A helical minibinder against a Rap1a-domain protein

A methionine projects from one helix of the target, a Rap1a immunity protein domain-containing protein from Rhodobacterales. A phenylalanine and a tryptophan lie toward one end of the site, and a glutamine toward the other. The starting binder, 71 residues long, laid two helices across this surface. Every structure and binding effect described here came from computation, not experiment.

Target sequence: MIARKRLFAKGILTALALCPQLSAANGFTSADVLQWEQSAQDSMFQTSIGMLAVVASQMDDKAQLAECIDDWYFADPSAKPARNGAIREAMEKFPDYHPQIILFAVVEKECGKF

Starting binder: DDKDDDIKRRLRILKRAFTYFLRQAMEIIENAPPGTRESMKEWLKSLIMLFALVIKIVIDDDDDDDDDDDD

The two are predicted to dock like this:
């Protein structure tokens, strides 16, 4: 049985997959974030990814995901500009998507599914 | 029940984390140029919506059939 153990991860993915439709209704997209000063973009990325790391840390059987996010984004401050650059590149490729969706997809590609 | 206590602990941790990140987001918005702040408030709204969804998922995951006692 597909088990409620996996509903937590599927619920997050499903809600985030629906965000582009909700964002289109309110008009906020990754293109809007790309117009901010770069320091504001970087701060937004750090805040949102920190939230994702805490969420992963509270999901069943996702401790490795949370550790990967921390190692990838937070453990080495000198790597952060490269990580922020990769996030901006993804937003440039998909500028009509809600920025939280892009952040979620980048983390999943790097560290595994929620 | 162990699940209820575990769920309460996870919710407490998530609530503290969300409060911290919300304060960070508001500080970032206050420090941004005025023309950018309105766009950044939309990001704040999306953080709140994400947190509400996470809370709902944690509460809805409170129990059940495949926890242990499968027949």
């Amino acid at each position: 049985m597909i088990a409620r153990k996996r509903l937590f991860a599927k619920g997050i993915l499903t809600a985030l997959a629906l965000c582009p439709q909700l964002s289109a209704a309110n008009g906020f997209t990754s293109a809007d974030v790309l117009q901010w000063e770069q320091s504001a973009q970087d701060s937004m990325f750090q805040t949102s990814i920190g939230m994702l790391a805490v969420v992963a840390s509270q999901m069943d059987d996702k401790a490795q995901l949370a550790e990967c996010i921390d190692d990838w984004y937070f453990a080495d401050p000198s790597a952060k500009p490269a990580r922020n650059g990769a996030i901006r590149e993804a937003m440039e490729k998909f500028p009509d998507y809600h920025p939280q969706i892009i952040l979620f997809a980048v983390v999943e590609k790097e560290c595994g599914k929620f | 029940d162990d699940k209820d206590d575990d769920i309460k602990r996870r919710l407490r941790i998530l609530k503290r984390a969300f409060t911290y990140f919300l304060r960070q987001a508001m500080e970032i918005i206050e420090n941004a140029p005025p023309g950018t702040r309105e766009s950044m408030k939309e990001w704040l709204k999306s953080l709140i919506m994400l947190f509400a969804l996470v809370i709902k998922i944690v509460i809805d995951d409170d129990d059940d059939d495949d926890d242990d006692d499968d027949d």

Each trial made several changes to the incumbent, the best design so far, and only a winner's changes were kept.

The first trial combined S39N, E42D, L53M and I57L. Binder Ser39 had hydrogen-bonded to target Trp36 and Glu42 had rested on target Phe28, while Leu53 and Ile57 met the target's N-terminal stretch. Interaction was predicted to be disfavoured. Asn39 kept the hydrogen bond and Asp42 still reached Phe28, but Met53 and Leu57 only grazed the target, so poorer hydrophobic packing may have been the cost.

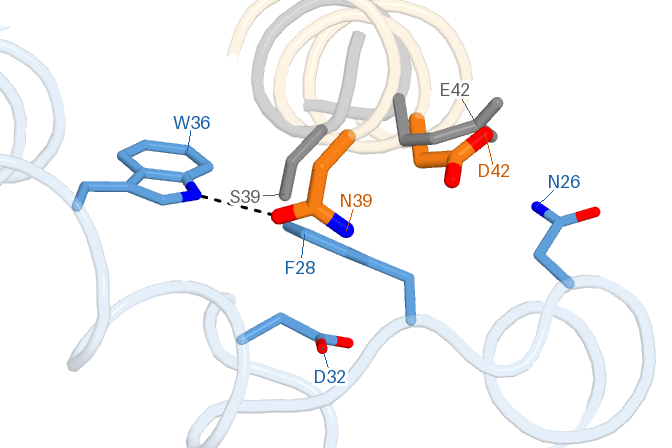
S39N and E42D near target Phe28, Asp32 and Trp36, with old side chains gray, new ones orange and target residues blue. Each close-up shows one of several predicted models, with close polar atoms joined by dashes; the text counts only contacts that most of the models share.

Trial 2 made R9L, W43Y, D64Y and D66Q. Binder Trp43 had lain against target Phe28, Trp36, Met44 and Thr47 and hydrogen-bonded to Ser48. Binder Arg9 had brushed target Gln58, Asp66 had paired with target Lys5, and Asp64 was free. Predicted binding worsened sharply. Tyr43 still bonded to Ser48 but lost Thr47, the salt bridge vanished, and the binder shifted. The smaller ring perhaps filled the space less well.

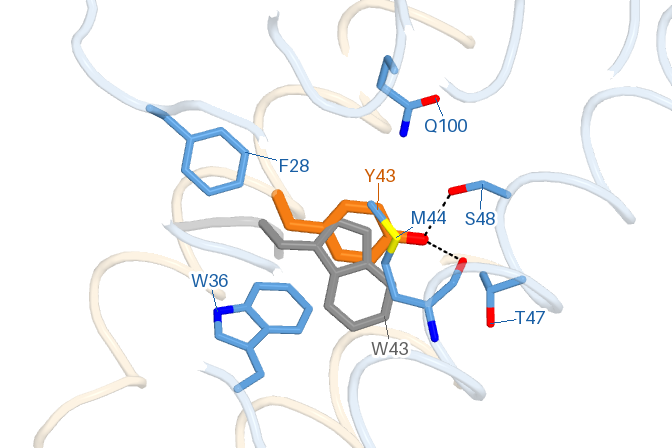
W43Y among target Phe28, Trp36, Met44, Thr47 and Ser48.

Trial 3 brought I13T, I28L, F51Y and D65K. The old residues had touched target Gln58, Ser43, Met51 and Met1, respectively. This variant performed better than the incumbent in the prediction and replaced it. Binder Leu28 added target Ala40 and Tyr51 stayed on target Met51, while Thr13 and Lys65 made no lasting contact. The binder moved, and its Arg10 gave up a salt bridge to target Asp60 while gaining a second hydrogen bond to Gln58. Better seating may explain the gain.

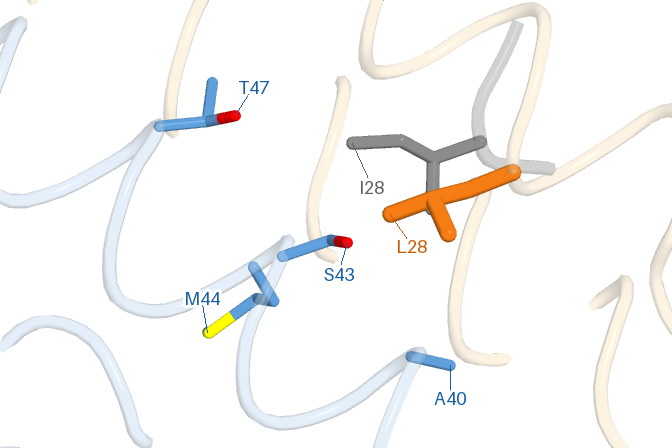
I28L beside target Ala40, Ser43 and Met44.

Trial 4 tested F21H, S39L, E42N and L47Q. Binder Phe21 had covered target Thr47, Gly50, Met51 and Val54, and Leu47 also touched Met51. Binder Ser39 and Glu42 lay on target Phe28, the serine also bonding to Trp36. The modelled interaction was greatly weakened, and no reliable bound arrangement emerged. Polar groups are costly to bury without partners, so histidine and glutamine beside the methionine were plausible causes.

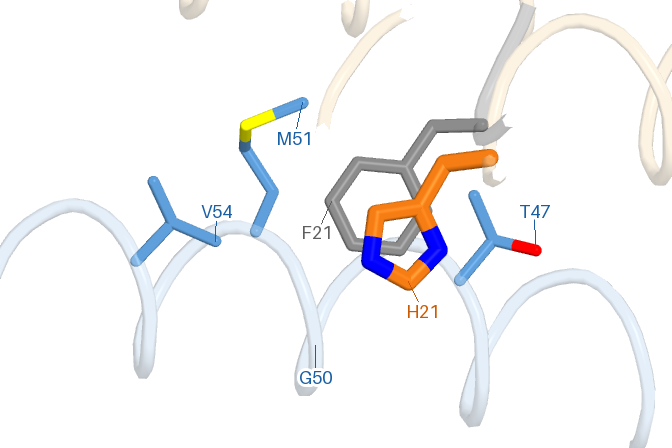
F21H facing target Thr47, Gly50, Met51 and Val54.

Trial 5 introduced R10A, F21M, L53F and D69Q. Binder Arg10 had bonded to target Gln58, Phe21 had covered the patch around target Met51, and Leu53 had met target Ile12, Leu13 and Leu16. Binder Asp69 was free. The prediction was much looser binding, with no dependable placement. Alanine cannot make arginine's side-chain hydrogen bonds, although the other changes may have contributed.

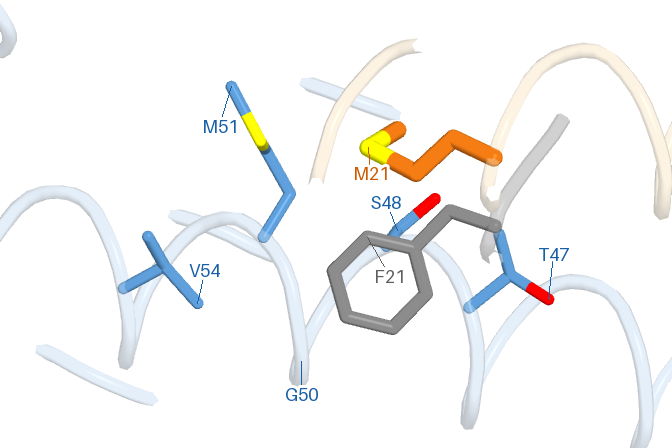
F21M near target Thr47, Met51 and Val54.

Trial 6 made L14S, F21V, T36Q and S39Y. Binder Leu14 had touched target Gln58, Phe21 the Met51 patch, Thr36 target Trp36, and Ser39 both Trp36 and Phe28. The model expected binding to rise, and this became the incumbent. Val21 kept target Thr47 and Met51, Gln36 stayed on Trp36, Tyr39 lay against Phe28 and Asp32, and Ser14 only skimmed Gln58. Elsewhere, binder Leu28, Ser46 and Leu50 gained target Met44, Gln100 and Leu52, respectively, while Trp43 left Trp36. The compact valine may have let the helices settle closer.

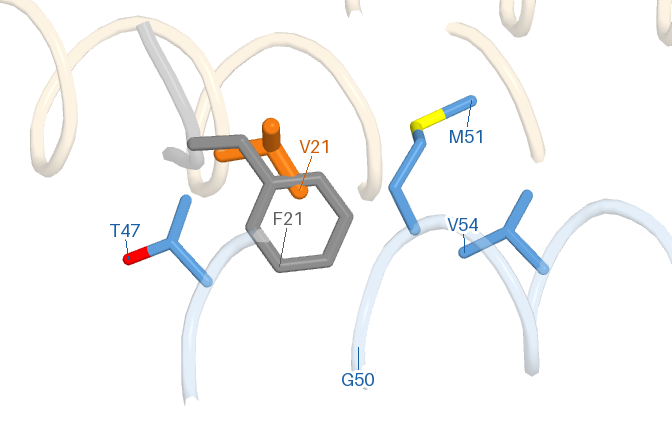
F21V against target Thr47, Gly50, Met51 and Val54.

Trial 7 combined A17T, V21L, L28W and D61E. Binder Ala17 had touched target Val54, Val21 target Thr47 and Met51, and Leu28 target Ala40, Ser43 and Met44. Binder Asp61 sat near the like-charged target Asp60. Interaction was predicted to be strongly disfavoured, and the binder found no convincing position. Every change added bulk, so crowding was a reasonable suspect.

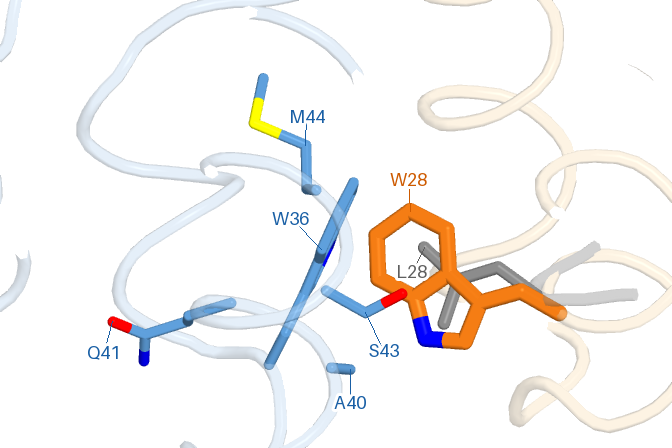
L28W laid onto the earlier design's pose, near target Trp36, Ala40, Ser43 and Met44.

Trial 8 tried A17Q, F18H and L53A. Binder Ala17 had rested on target Val54 and Phe18 on target Met51, while Leu53 just reached target Val55. Computed binding worsened greatly, leaving no trustworthy complex. Two polar side chains had replaced nonpolar ones facing a greasy surface, which seemed a likelier cause than losing the leucine's marginal contact.

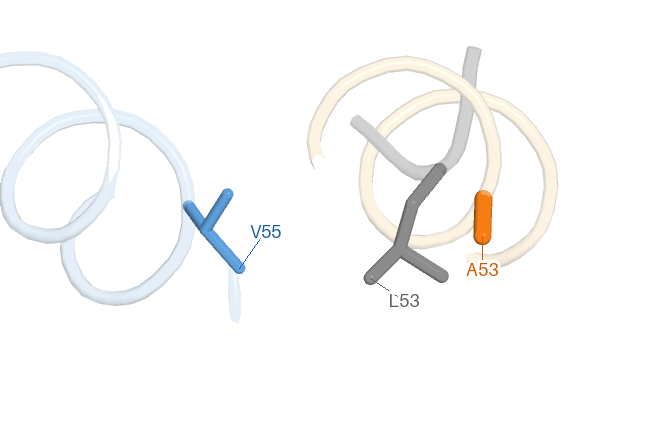
L53A laid onto the earlier design's pose, beside target Val55.

Trial 9 made R10L, A25G, M40R and E42S. Binder Arg10 had bonded to target Gln58, Met40 lay on target Trp36, Glu42 lay on target Phe28, and Ala25 had no lasting contact. The variant was predicted to perform far worse than the incumbent, and its placement was uncertain. Lost hydrogen bonds, a charge replacing methionine and a helix-loosening glycine could each have mattered.

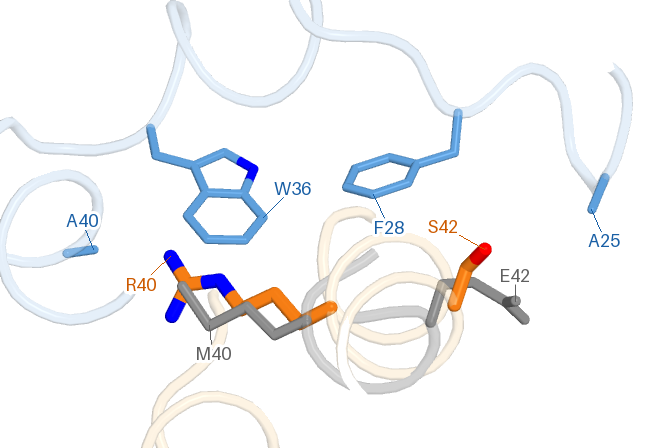
M40R and E42S near target Phe28, Trp36 and Ala40.

Trial 10 brought K41I, M49E and D62A, at binder positions that had made no consistent contact with the target. The modelled interaction was strengthened, and the variant became the incumbent. Binder Glu49 now met target Gln21, a polar neighbour suited to it, and binder Gln24 gained target Thr47. Ile41 and Ala62 stayed clear of the target, so the contacts explained the gain only in part.

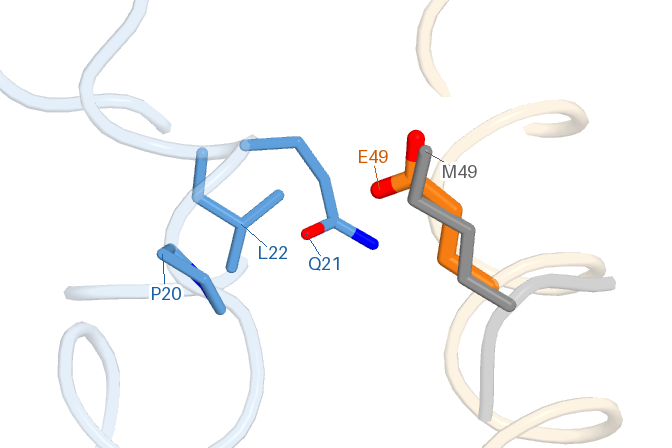
M49E beside target Pro20, Gln21 and Leu22.

Trial 11 introduced R10K, Y39S and W43F. Binder Arg10 had bonded to target Gln58, and Tyr39 had touched target Phe28 and Asp32. Binder Trp43 had met target Phe28, Met44 and Thr47 and bonded to Ser48. The prediction was looser binding. Lys10 scarcely reached Gln58, and Phe43 kept its packing but, lacking a ring NH, could not bond to Ser48. These losses apparently outweighed new hydrogen bonds from binder Ser39 to target Trp36 and binder Ser46 to target Gln100.

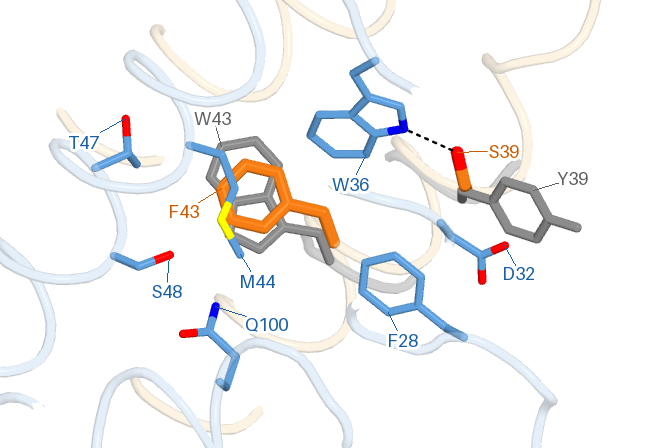
W43F and Y39S among target Phe28, Asp32, Trp36, Met44 and Ser48.

Trial 12 combined R10K, M40K and D61E. Binder Arg10 had held target Gln58, Asp61 had brushed it, and Met40 had covered target Trp36. The model expected binding to fall steeply and could not place the binder with confidence. Since a design with Lys10 had still docked in the previous trial, the charge at position 40 may have added to the damage.

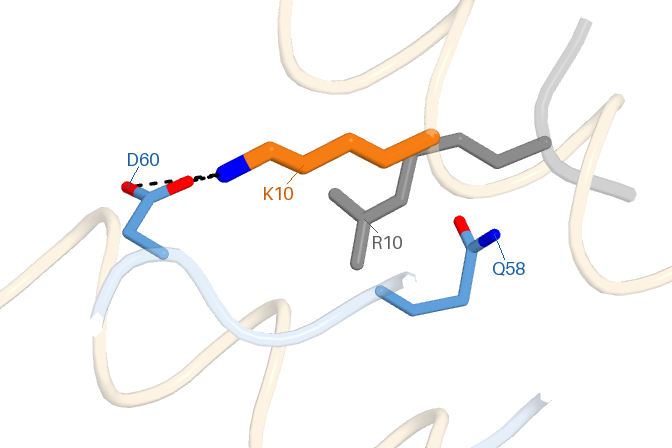
R10K near target Gln58 and Asp60.

Trial 13 made R10K, F18H, Y39S and L50I. Binder Leu50 had nestled among target Met51, Leu52, Val55, Gln100 and Phe104. Binder Arg10, Phe18 and Tyr39 had met target Gln58, Met51 and the Phe28–Asp32 pair, respectively. Interaction was predicted to be heavily disfavoured, with no credible docking. Isoleucine branches closer to the backbone than leucine and may have fitted poorly, but the other three changes had all appeared in earlier losers.

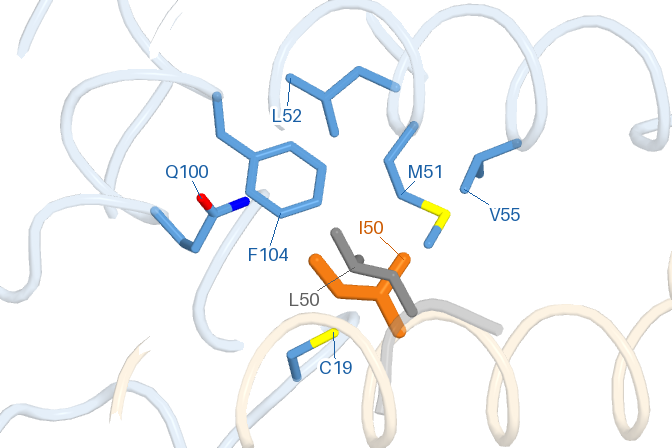
L50I among target Met51, Leu52, Val55, Gln100 and Phe104.

Trial 14 tested R10K, S14K, V54I and D61T. Binder Arg10 had bonded to target Gln58, which Ser14 and Asp61 only grazed, and binder Val54 had lain against target Val54 and Val55. Predicted binding worsened sharply, and no clear binding mode remained. Besides the loss of arginine, larger side chains at 14 and 54 may have pushed the helices off the target.

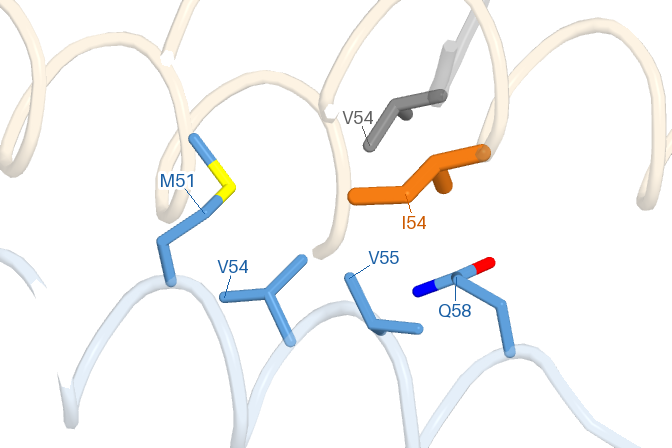
V54I facing target Met51, Val54, Val55 and Gln58.

Trial 15 brought Q24E, Y39P, L47Y and E49R. Binder Gln24 had touched target Thr47, Tyr39 target Phe28 and Asp32, Leu47 target Ser48 and Met51, and Glu49 target Gln21. The variant performed far worse than the incumbent in the prediction, without a reliable placement. Proline could have disrupted the binder's second helix, and tyrosine may have been too large for leucine's space.

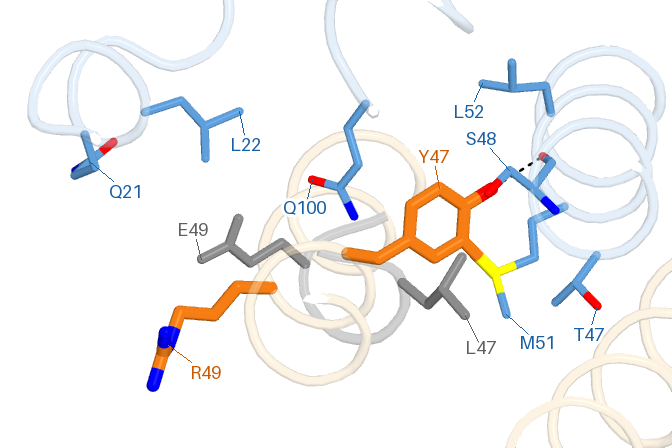
L47Y and E49R near target Gln21, Ser48 and Met51.

Trial 16 combined R10K, W43F, L50I and K56E. Binder Arg10 and Trp43 had bonded to target Gln58 and Ser48, Leu50 had filled the hollow between target Met51 and Phe104, and Lys56 was free. The computed interaction was greatly weakened, with no convincing complex. Disturbing three well-connected positions together was probably too much.

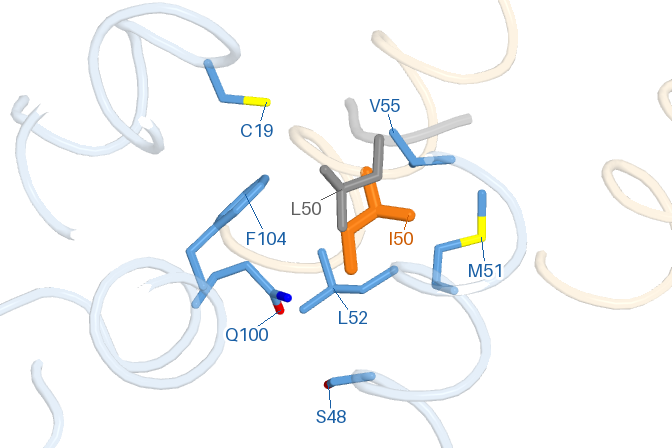
L50I laid onto the earlier design's pose, among target Met51, Leu52, Val55 and Phe104.

The best design was therefore the one from trial 10, which also carried the changes from trials 3 and 6. It was predicted to bind far better than the starting binder, with a confidently modelled interface.

Final binder: DDKDDDIKRRLRTSKRAFTYVLRQAMELIENAPPGQREYMIEWLKSLIELYALVIKIVIDDADDKDDDDDD

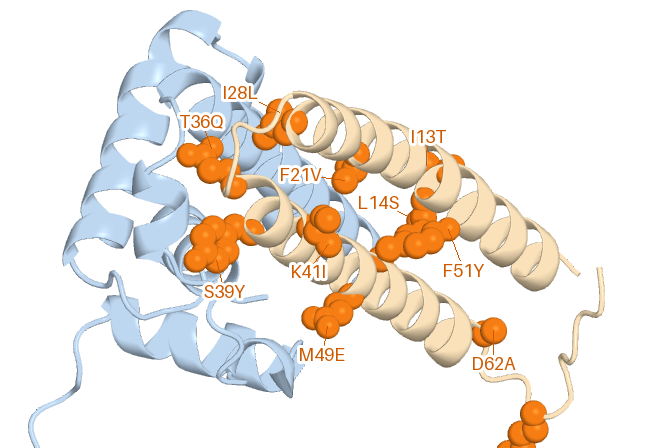
The whole final complex, with the target pale blue, the binder pale orange and side chains that differ from the start as orange spheres.

No change was tested alone, so the lessons for single positions are inferences. The predictions favoured a largely hydrophobic cover over target Met51, supplied by binder Phe18, Val21, Leu47, Leu50 and Tyr51, with Leu50 also reaching toward target Phe104. At one end they favoured binder Trp43, which both packed and hydrogen-bonded to target Ser48, together with Tyr39 on target Phe28, Met40 on target Trp36 and Leu28 on target Ala40 and Ser43. At the other end they favoured binder Arg10 bonding to target Gln58, as every design with alanine, leucine or lysine there lost. Polar binder residues such as Gln24, Gln36 and Glu49 suited the rim.

The predictions argued against histidine or glutamine at binder positions 18, 21 and 47, a positive charge at 40, a smaller ring at 43, isoleucine at 50, extra bulk at 17, 28 and 54, and proline or glycine within the helices.